The target is the ribosomal silencing factor RsfS from a Phycisphaerae bacterium.

Target sequence: MGRRAVKAKKDARLREAMTAGAVTRTARRGTSNAQQAAALRLAVDSARVLADDRCEDVLVLDLRGLSGFCDYFVIATGTSDRQMRATCEHVEDLAADRGEKPFSRAGMDGSSWLILDFVDVVVHVFDSEHRDYYELETLWGDAPRIEWQR

Starting minibinder: SSREEVRREAEKLRELIEEVASLGPSSRILAILLEIAIRMYLKGVADDSITDPEAKEAKRRKGEALRRRLEELVREAREAEAAQ

Structure prediction before any mutation:
Amino acid sequence: MGRRAVKAKKDARLREAMTAGAVTRTARRGTSNAQQAAALRLAVDSARVLADDRCEDVLVLDLRGLSGFCDYFVIATGTSDRQMRATCEHVEDLAADRGEKPFSRAGMDGSSWLILDFVDVVVHVFDSEHRDYYELETLWGDAPRIEWQR
Amino acid sequence: SSREEVRREAEKLRELIEEVASLGPSSRILAILLEIAIRMYLKGVADDSITDPEAKEAKRRKGEALRRRLEELVREAREAEAAQ
């Protein structure tokens, strides 16, 4: 049974994963109104960049109170590996203009699921097959959708 | 049998978590994916009304696909670390 391995998960690496979520939550409580407004603006503007780059089925989900690790998901469907990487780069450029950069990234090597983690905002770009397969918006079907179109 | 399947999936997720823990510093992507996996798992467990074998198999495939995706991302993270 892996009980020693479970207790050893108090080790720095597993605790770092749980601490990252806890640190994010603590920071939000400290400067809530200004940081909440900035996160919402980034989520909405990221959705607009993805749509301007011709991603399909763009959604913004309000996860406040539902996720321990972020406030918003932005979800989009890309049309090719190249377009998906390019549109993610454009979202990073948008964030950089506001002095923000991803805390972490995943899937940038031509994966079917690219992730940009800006801590309060997490952007997911899928190819169409994997968008339909995982249906993240169904896992958070209770989350309000944020209007992002101009 | 479905309790045994749930136990096996939990053990597979635990093993993946241990592999992730061996990689080093950044963990936010993995925390986000773990939260997704936990929601998928809890929805599967809570849905006791699924008795149709095809529906049960479809749910199992979704969980396995997410686990595969986590393994792929862990491998990519290890390769990126090794290239430094």
């Amino acid at each position: 049974m892996g009980r020693r391995a479970v207790k050893a998960k108090k080790d720095a690496r597993l605790r770092e994963a749980m601490t990252a979520g806890a640190v994010t939550r603590t920071a939000r409580r400290g400067t809530s109104n200004a940081q909440q407004a900035a996160a919402l603006r980034l989520a909405v503007d990221s959705a607009r960049v993805l749509a301007d780059d011709r991603c399909e089925d763009v959604l913004v989900l309000d996860l406040r109170g539902l996720s321990g690790f972020c406030d918003y998901f932005v979800i989009a469907t890309g049309t090719s590996d190249r377009q998906m990487r390019a549109t993610c780069e454009h979202v990073e450029d948008l964030a950089a203009d506001r002095g923000e950069k991803p805390f972490s990234r995943a899937g940038m090597d031509g994966s079917s699921w690219l992730i940009l983690d800006f801590v309060d905002v997490v952007v997911h770009v899928f190819d169409s097959e994997h968008r339909d397969y995982y249906e993240l918006e169904t896992l958070w079907g209770d989350a309000p959708r944020i209007e992002w179109q101009r | 049998s479905s309790r045994e399947e749930v136990r096996r999936e939990a053990e597979k997720l635990r093993e993946l978590i241990e592999e992730v823990a061996s990689l080093g510093p950044s963990s936010r992507i993995l925390a986000i994916l773990l939260e997704i996996a936990i929601r998928m798992y809890l929805k599967g467990v809570a849905d006791d009304s699924i008795t149709d074998p095809e529906a049960k198999e479809a749910k199992r495939r979704k969980g396995e696909a997410l686990r595969r995706r986590l393994e792929e991302l862990v491998r990519e993270a290890r390769e990126a670390e090794a290239a430094q």

Every structure here, and every gain, loss or tie in binding, is computed rather than measured.

Q: In helix 2 of the starting design, E35 hydrogen-bonds to target S67 and the G68 backbone, and rests against F69 and W140. Is E35F predicted to be a stronger or weaker binder?

A: Much weaker, and no reliable pose emerges. A phenyl ring cannot accept the glutamate's hydrogen bonds and may crowd this target loop. The starting design remains the current lead.

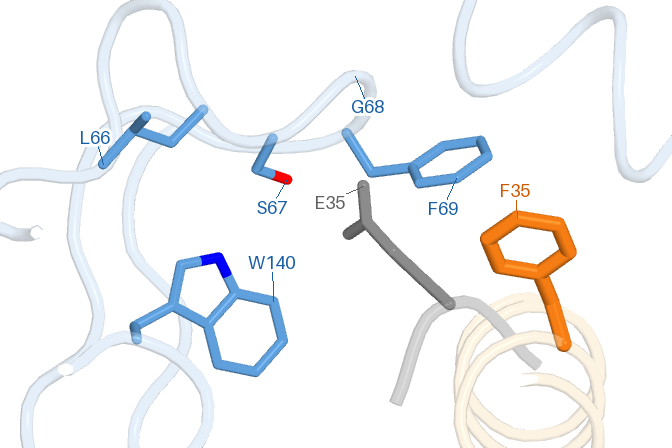
E35F beside target S67, G68, F69 and W140, with the old side chain gray, the new one orange and target residues blue. Here and below, any dashes link polar atoms that lie close in one sampled model; the text goes by what most predictions agree on, which may be fewer bonds.

Q: A65, in the binder's helix 3, lies against target Y133. Is A65F expected to bind less or more avidly than the current lead?

A: About equally, so it is not kept. The pose shifts and F65 finds no lasting partner, suggesting that the alanine's contact matters little.

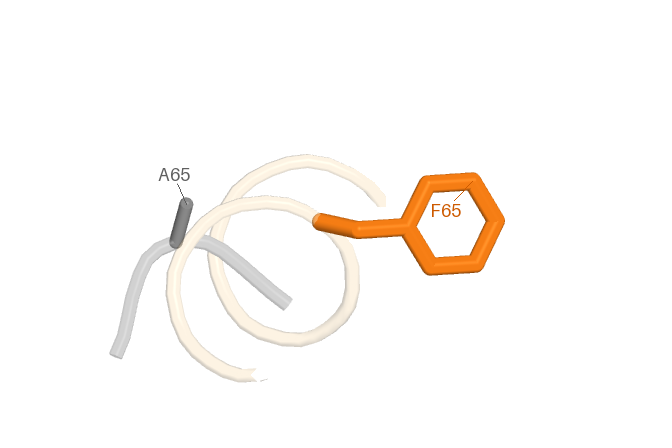
A65F, with no target residue near enough to draw.

Q: In helix 1, binder A21 touches target R13 and makes a backbone hydrogen bond to it. How does A21M affect the predicted favourability of binding?

A: It is essentially unaffected, and the current lead stays. The binder shifts and M21 has no persistent contact, so the link to R13 seems dispensable.

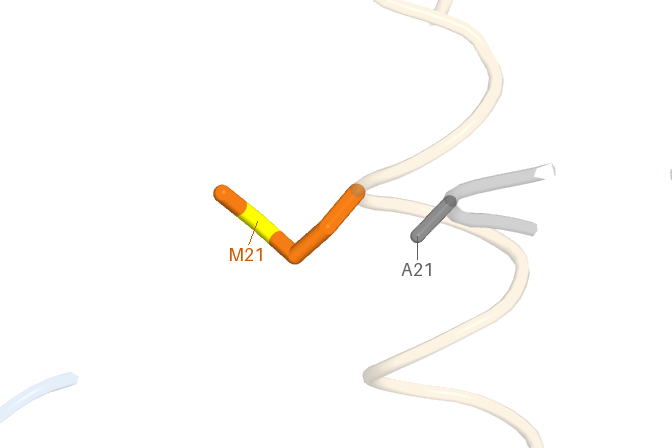
A21M, with no target residue in range.

Q: Binder K12, in helix 1, has no stable target contact, while A31, in helix 2, meets target F69. If the current lead acquires K12R/A31L, which way should binding move?

A: Sharply upward in the prediction, making this the current lead. R12 stays unengaged and L31 keeps the F69 contact. As the pose shifts, binder A10 and L42 reach target L14, and binder L33 reaches M108. Leucine plausibly covers the aromatic ring better than alanine, but neither mutation is tested alone.

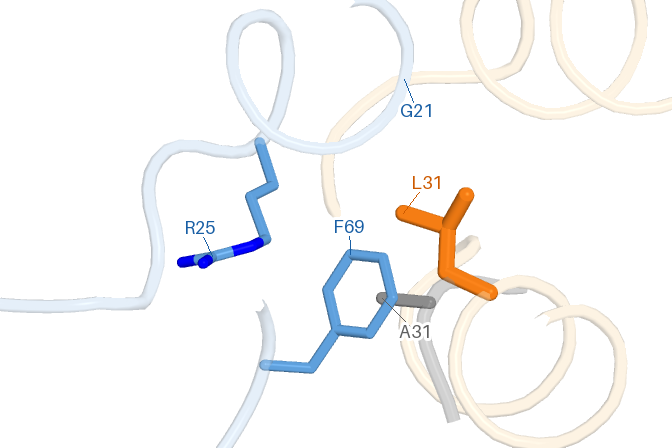
A31L near target G21, R25 and F69.

Q: V45, in the binder's helix 2, makes no lasting contact with the target. Is V45Y predicted to be a poorer binder than the current lead?

A: Yes, poorer, and it is dropped. Y45 gains a backbone hydrogen bond to target K7, but the pose moves, separating binder A10 from target L14 and breaking the salt bridge from binder R69 to target D109. These losses may outweigh the gain.

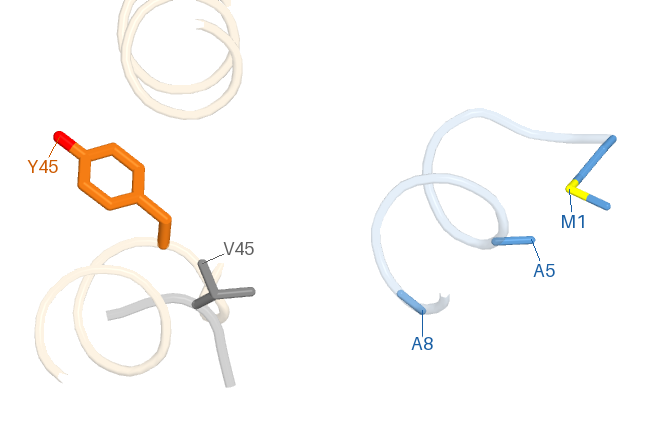
V45Y near target M1, A5 and A8.

Q: Binder K62, in helix 3, lies along target Y133 and hydrogen-bonds to its backbone. True or false: K62V changes predicted binding very little relative to the current lead.

A: False; it deteriorates greatly, and the variant is discarded. V62 loses Y133, and the shifted binder gives up packing on target L14, M108 and D117. Valine probably lacks both the reach and the hydrogen-bond donor this site favours.

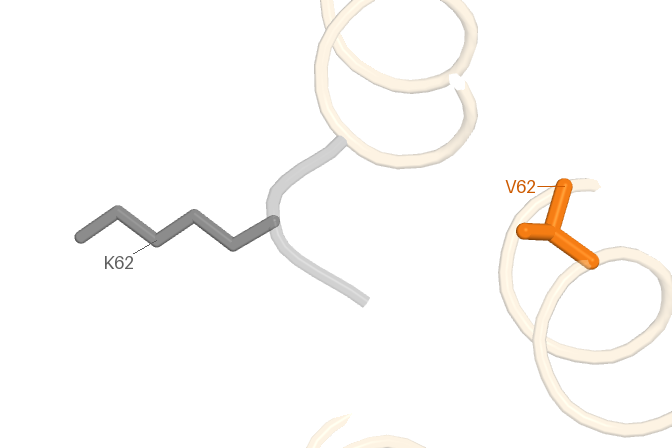
K62V, with no target residue close enough to show.

Q: A46, in the binder's helix 2, has no regular target partner. Is A46E modelled as a stronger or weaker binder than the current lead?

A: Neither; it is about on par and is not adopted. E46 touches target K7 and D11, while binder I32 loses target D117. Repulsion from the like-charged D11 may cancel any benefit.

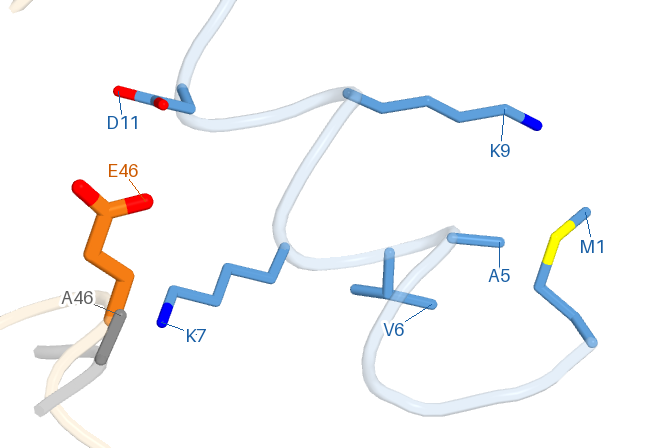
A46E near target K7, K9 and D11.

Q: Binder L13, in helix 1, does not consistently touch the target. Should L13V bind less or more avidly than the current lead?

A: Far less avidly, by prediction, so leucine stays. V13 is also unengaged, yet the pose shifts and binder L33, L42 and R69 lose target M108, L14 and D109, respectively. The shorter, β-branched valine may disturb the binder's own helical packing.

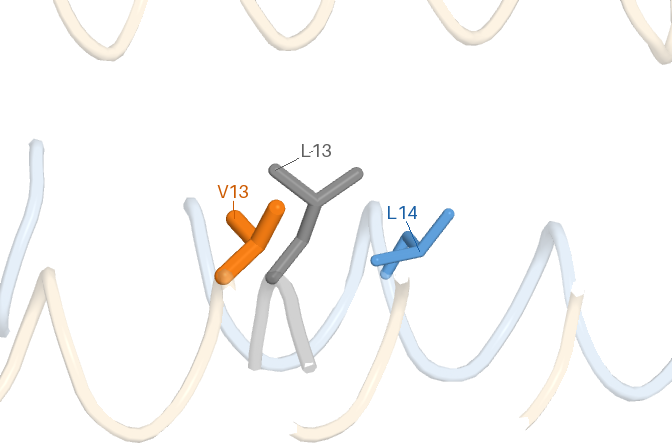
L13V beside target L14.

Q: Neither V45 in the binder's helix 2 nor D48 in the following loop holds a target contact. How does V45Y/D48V affect the computed favourability of binding?

A: It falls steeply, and the current lead stands. Neither new residue engages the target, and the displaced binder loses contacts with target L14 and D109. The fall exceeds that of V45Y alone, suggesting that replacing the aspartate adds a cost.

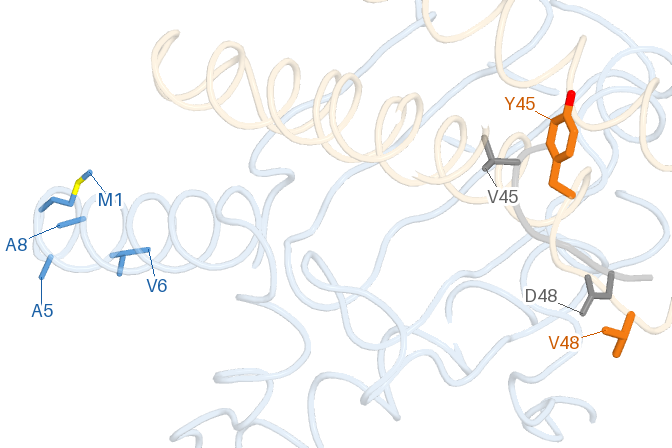
V45Y/D48V near target M1, A5, V6 and A8.

Q: Binder R3, in helix 1, has no stable partner on the target, whereas K62 holds target Y133. If the current lead acquires R3E/K62L, which way is binding expected to move?

A: Far downward, so the pair is rejected. The binder adopts a different pose, with neither new residue in lasting contact. Leucine, like valine, cannot supply lysine's hydrogen bond, though R3E may share the blame.

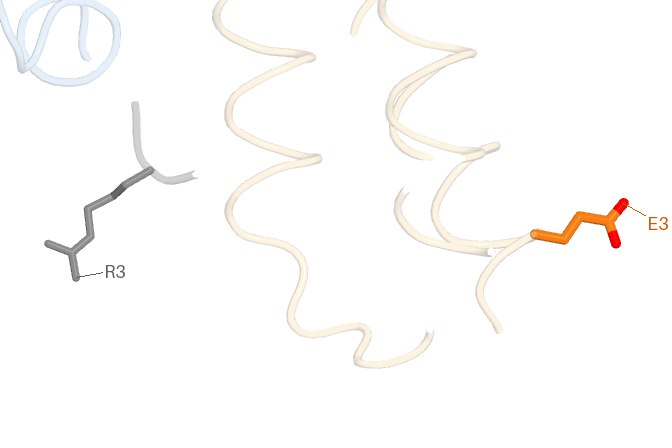
R3E, with no target residue within drawing distance.

Q: In helix 2, binder I29 sits against target S104, R105, A106 and I115, and E35 bonds to target S67 and G68. Is I29K/E35Y predicted to be a poorer binder than the current lead?

A: Yes, far poorer, with no trustworthy pose, and it is set aside. Lysine would bring charge onto a largely nonpolar patch near target R105, and tyrosine again puts a ring in place of the glutamate. Either could be responsible.

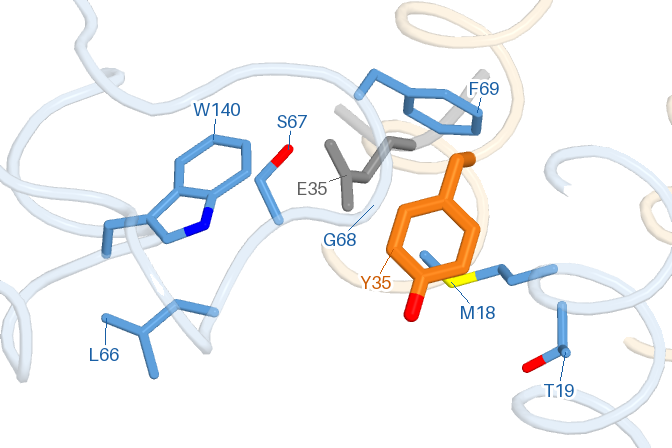
E35Y beside target S67, G68, F69 and W140.

Q: The binder's loop residue D48 has no persistent target contact. True or false: D48L leaves predicted binding close to that of the current lead.

A: False; it deteriorates markedly, so aspartate stays. L48 finds no partner either. The shifted binder gains contacts with target Y134 and D142 but loses others with L14, M108 and E135. Aspartate may shape the loop in a way that leucine and valine cannot.

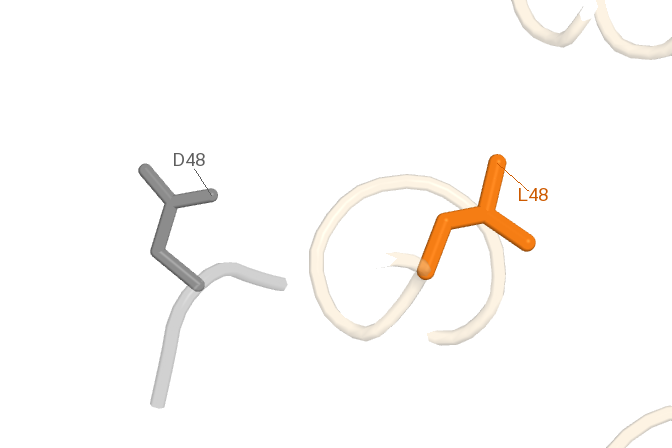
D48L, with no target residue nearby to draw.

Q: R3, near the binder's N-terminus, holds no target contact. Is R3Q expected to be a stronger or weaker binder than the current lead?

A: Neither, and it is not carried forward. Q3 only grazes target K10, consistent with a peripheral position that tolerates a polar substitute.

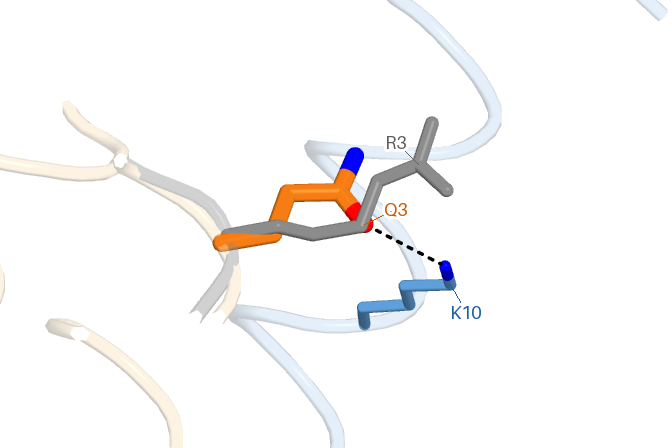
R3Q near target K10.

Q: Binder A46, in helix 2, and K56, in helix 3, both lack stable target contacts. Is A46G/K56V predicted to bind less or more avidly than the current lead?

A: Much less avidly, and both mutations are dropped. G46 makes a backbone hydrogen bond to target K7 and V56 stays unengaged, while the pose shifts and contacts with target L14, M108 and D109 are lost. Glycine and valine both favour helices less than the residues they replace, so either might loosen the fold.

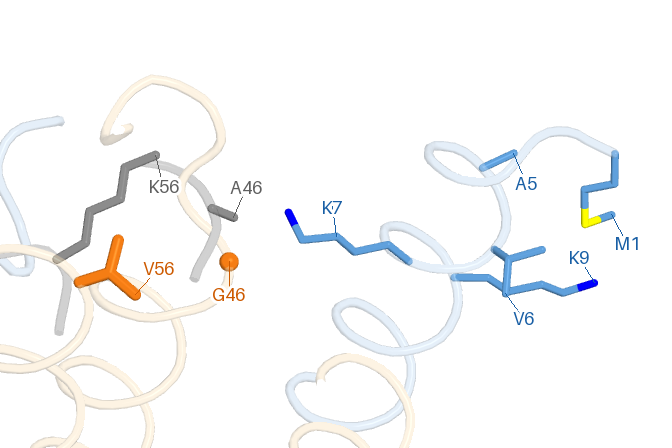
A46G/K56V near target A5, V6, K7 and K9.

Q: Binder I29 rests on target strand residues S104, R105, A106 and I115. How does I29W affect the computed favourability of binding?

A: It goes up, and this variant becomes the current lead. W29 keeps S104, A106 and I115, reaches M108 and adds a backbone hydrogen bond to S104. Binder P25 and I32 gain target F103 and F73, and binder R39 pairs with D142, although some contacts with L66, D117 and V119 go. The broad indole probably covers this patch more fully.

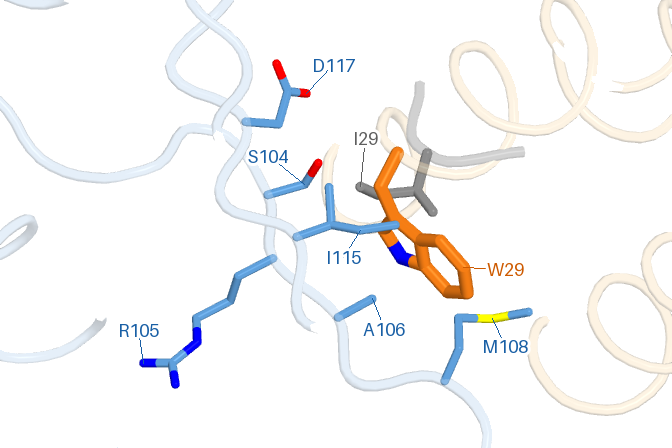
I29W against target S104, A106, M108 and I115.

Q: In helix 2, binder R28 forms a salt bridge with target D117, hydrogen-bonds to the F69 backbone and touches F103 and V119. In helix 3, K59 pairs with target E135. If the current lead acquires R28P/K59T, which way is binding predicted to move?

A: Far downward, with no dependable pose, so the current lead is retained. Both mutations remove a positive charge facing an acidic partner, and proline may also distort the helix. Their shares cannot be separated.

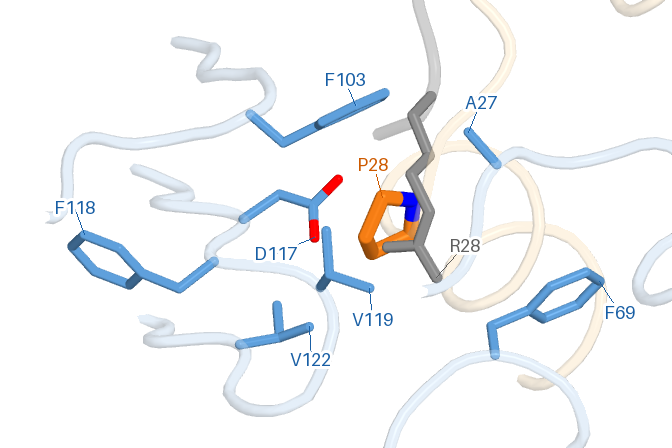
R28P near target F69, F103, D117 and V119.

The best design overall carries K12R/I29W/A31L. It is predicted to bind far better than the starting design, through a confidently modelled interface.

Final sequence: SSREEVRREAERLRELIEEVASLGPSSRWLLILLEIAIRMYLKGVADDSITDPEAKEAKRRKGEALRRRLEELVREAREAEAAQ

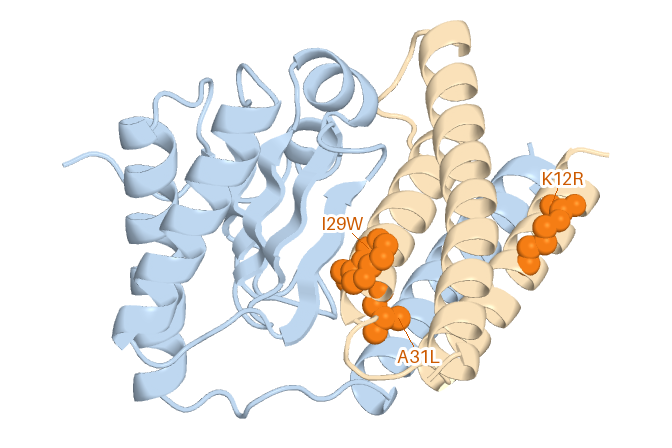
The final complex, with the target pale blue, the binder pale orange and side chains that differ from the start as orange spheres.

The predictions favour a binder whose helix 2 presents a hydrophobic face to RsfS. That means a large aromatic at 29 over target A106, M108 and I115, leucine at 31 against F69 (tested only with K12R), and nonpolar I32, L33, I36 and M40 across F73, W113, Y134, L139 and W140. Around this face, the models favour polar anchors: E35 for target S67 and G68, K62 for the Y133 backbone, and basic R28, R39, K59 and R69 for D117, D142, E135 and D109, though these salt bridges are not tested singly.

The predictions argue against aromatics at binder positions 35 and 45, aliphatic replacements at 48 and 62, and valine at 13. Changes at 3, 21, 46 and 65 can be neutral, but lacking a target contact does not make a residue safe to replace.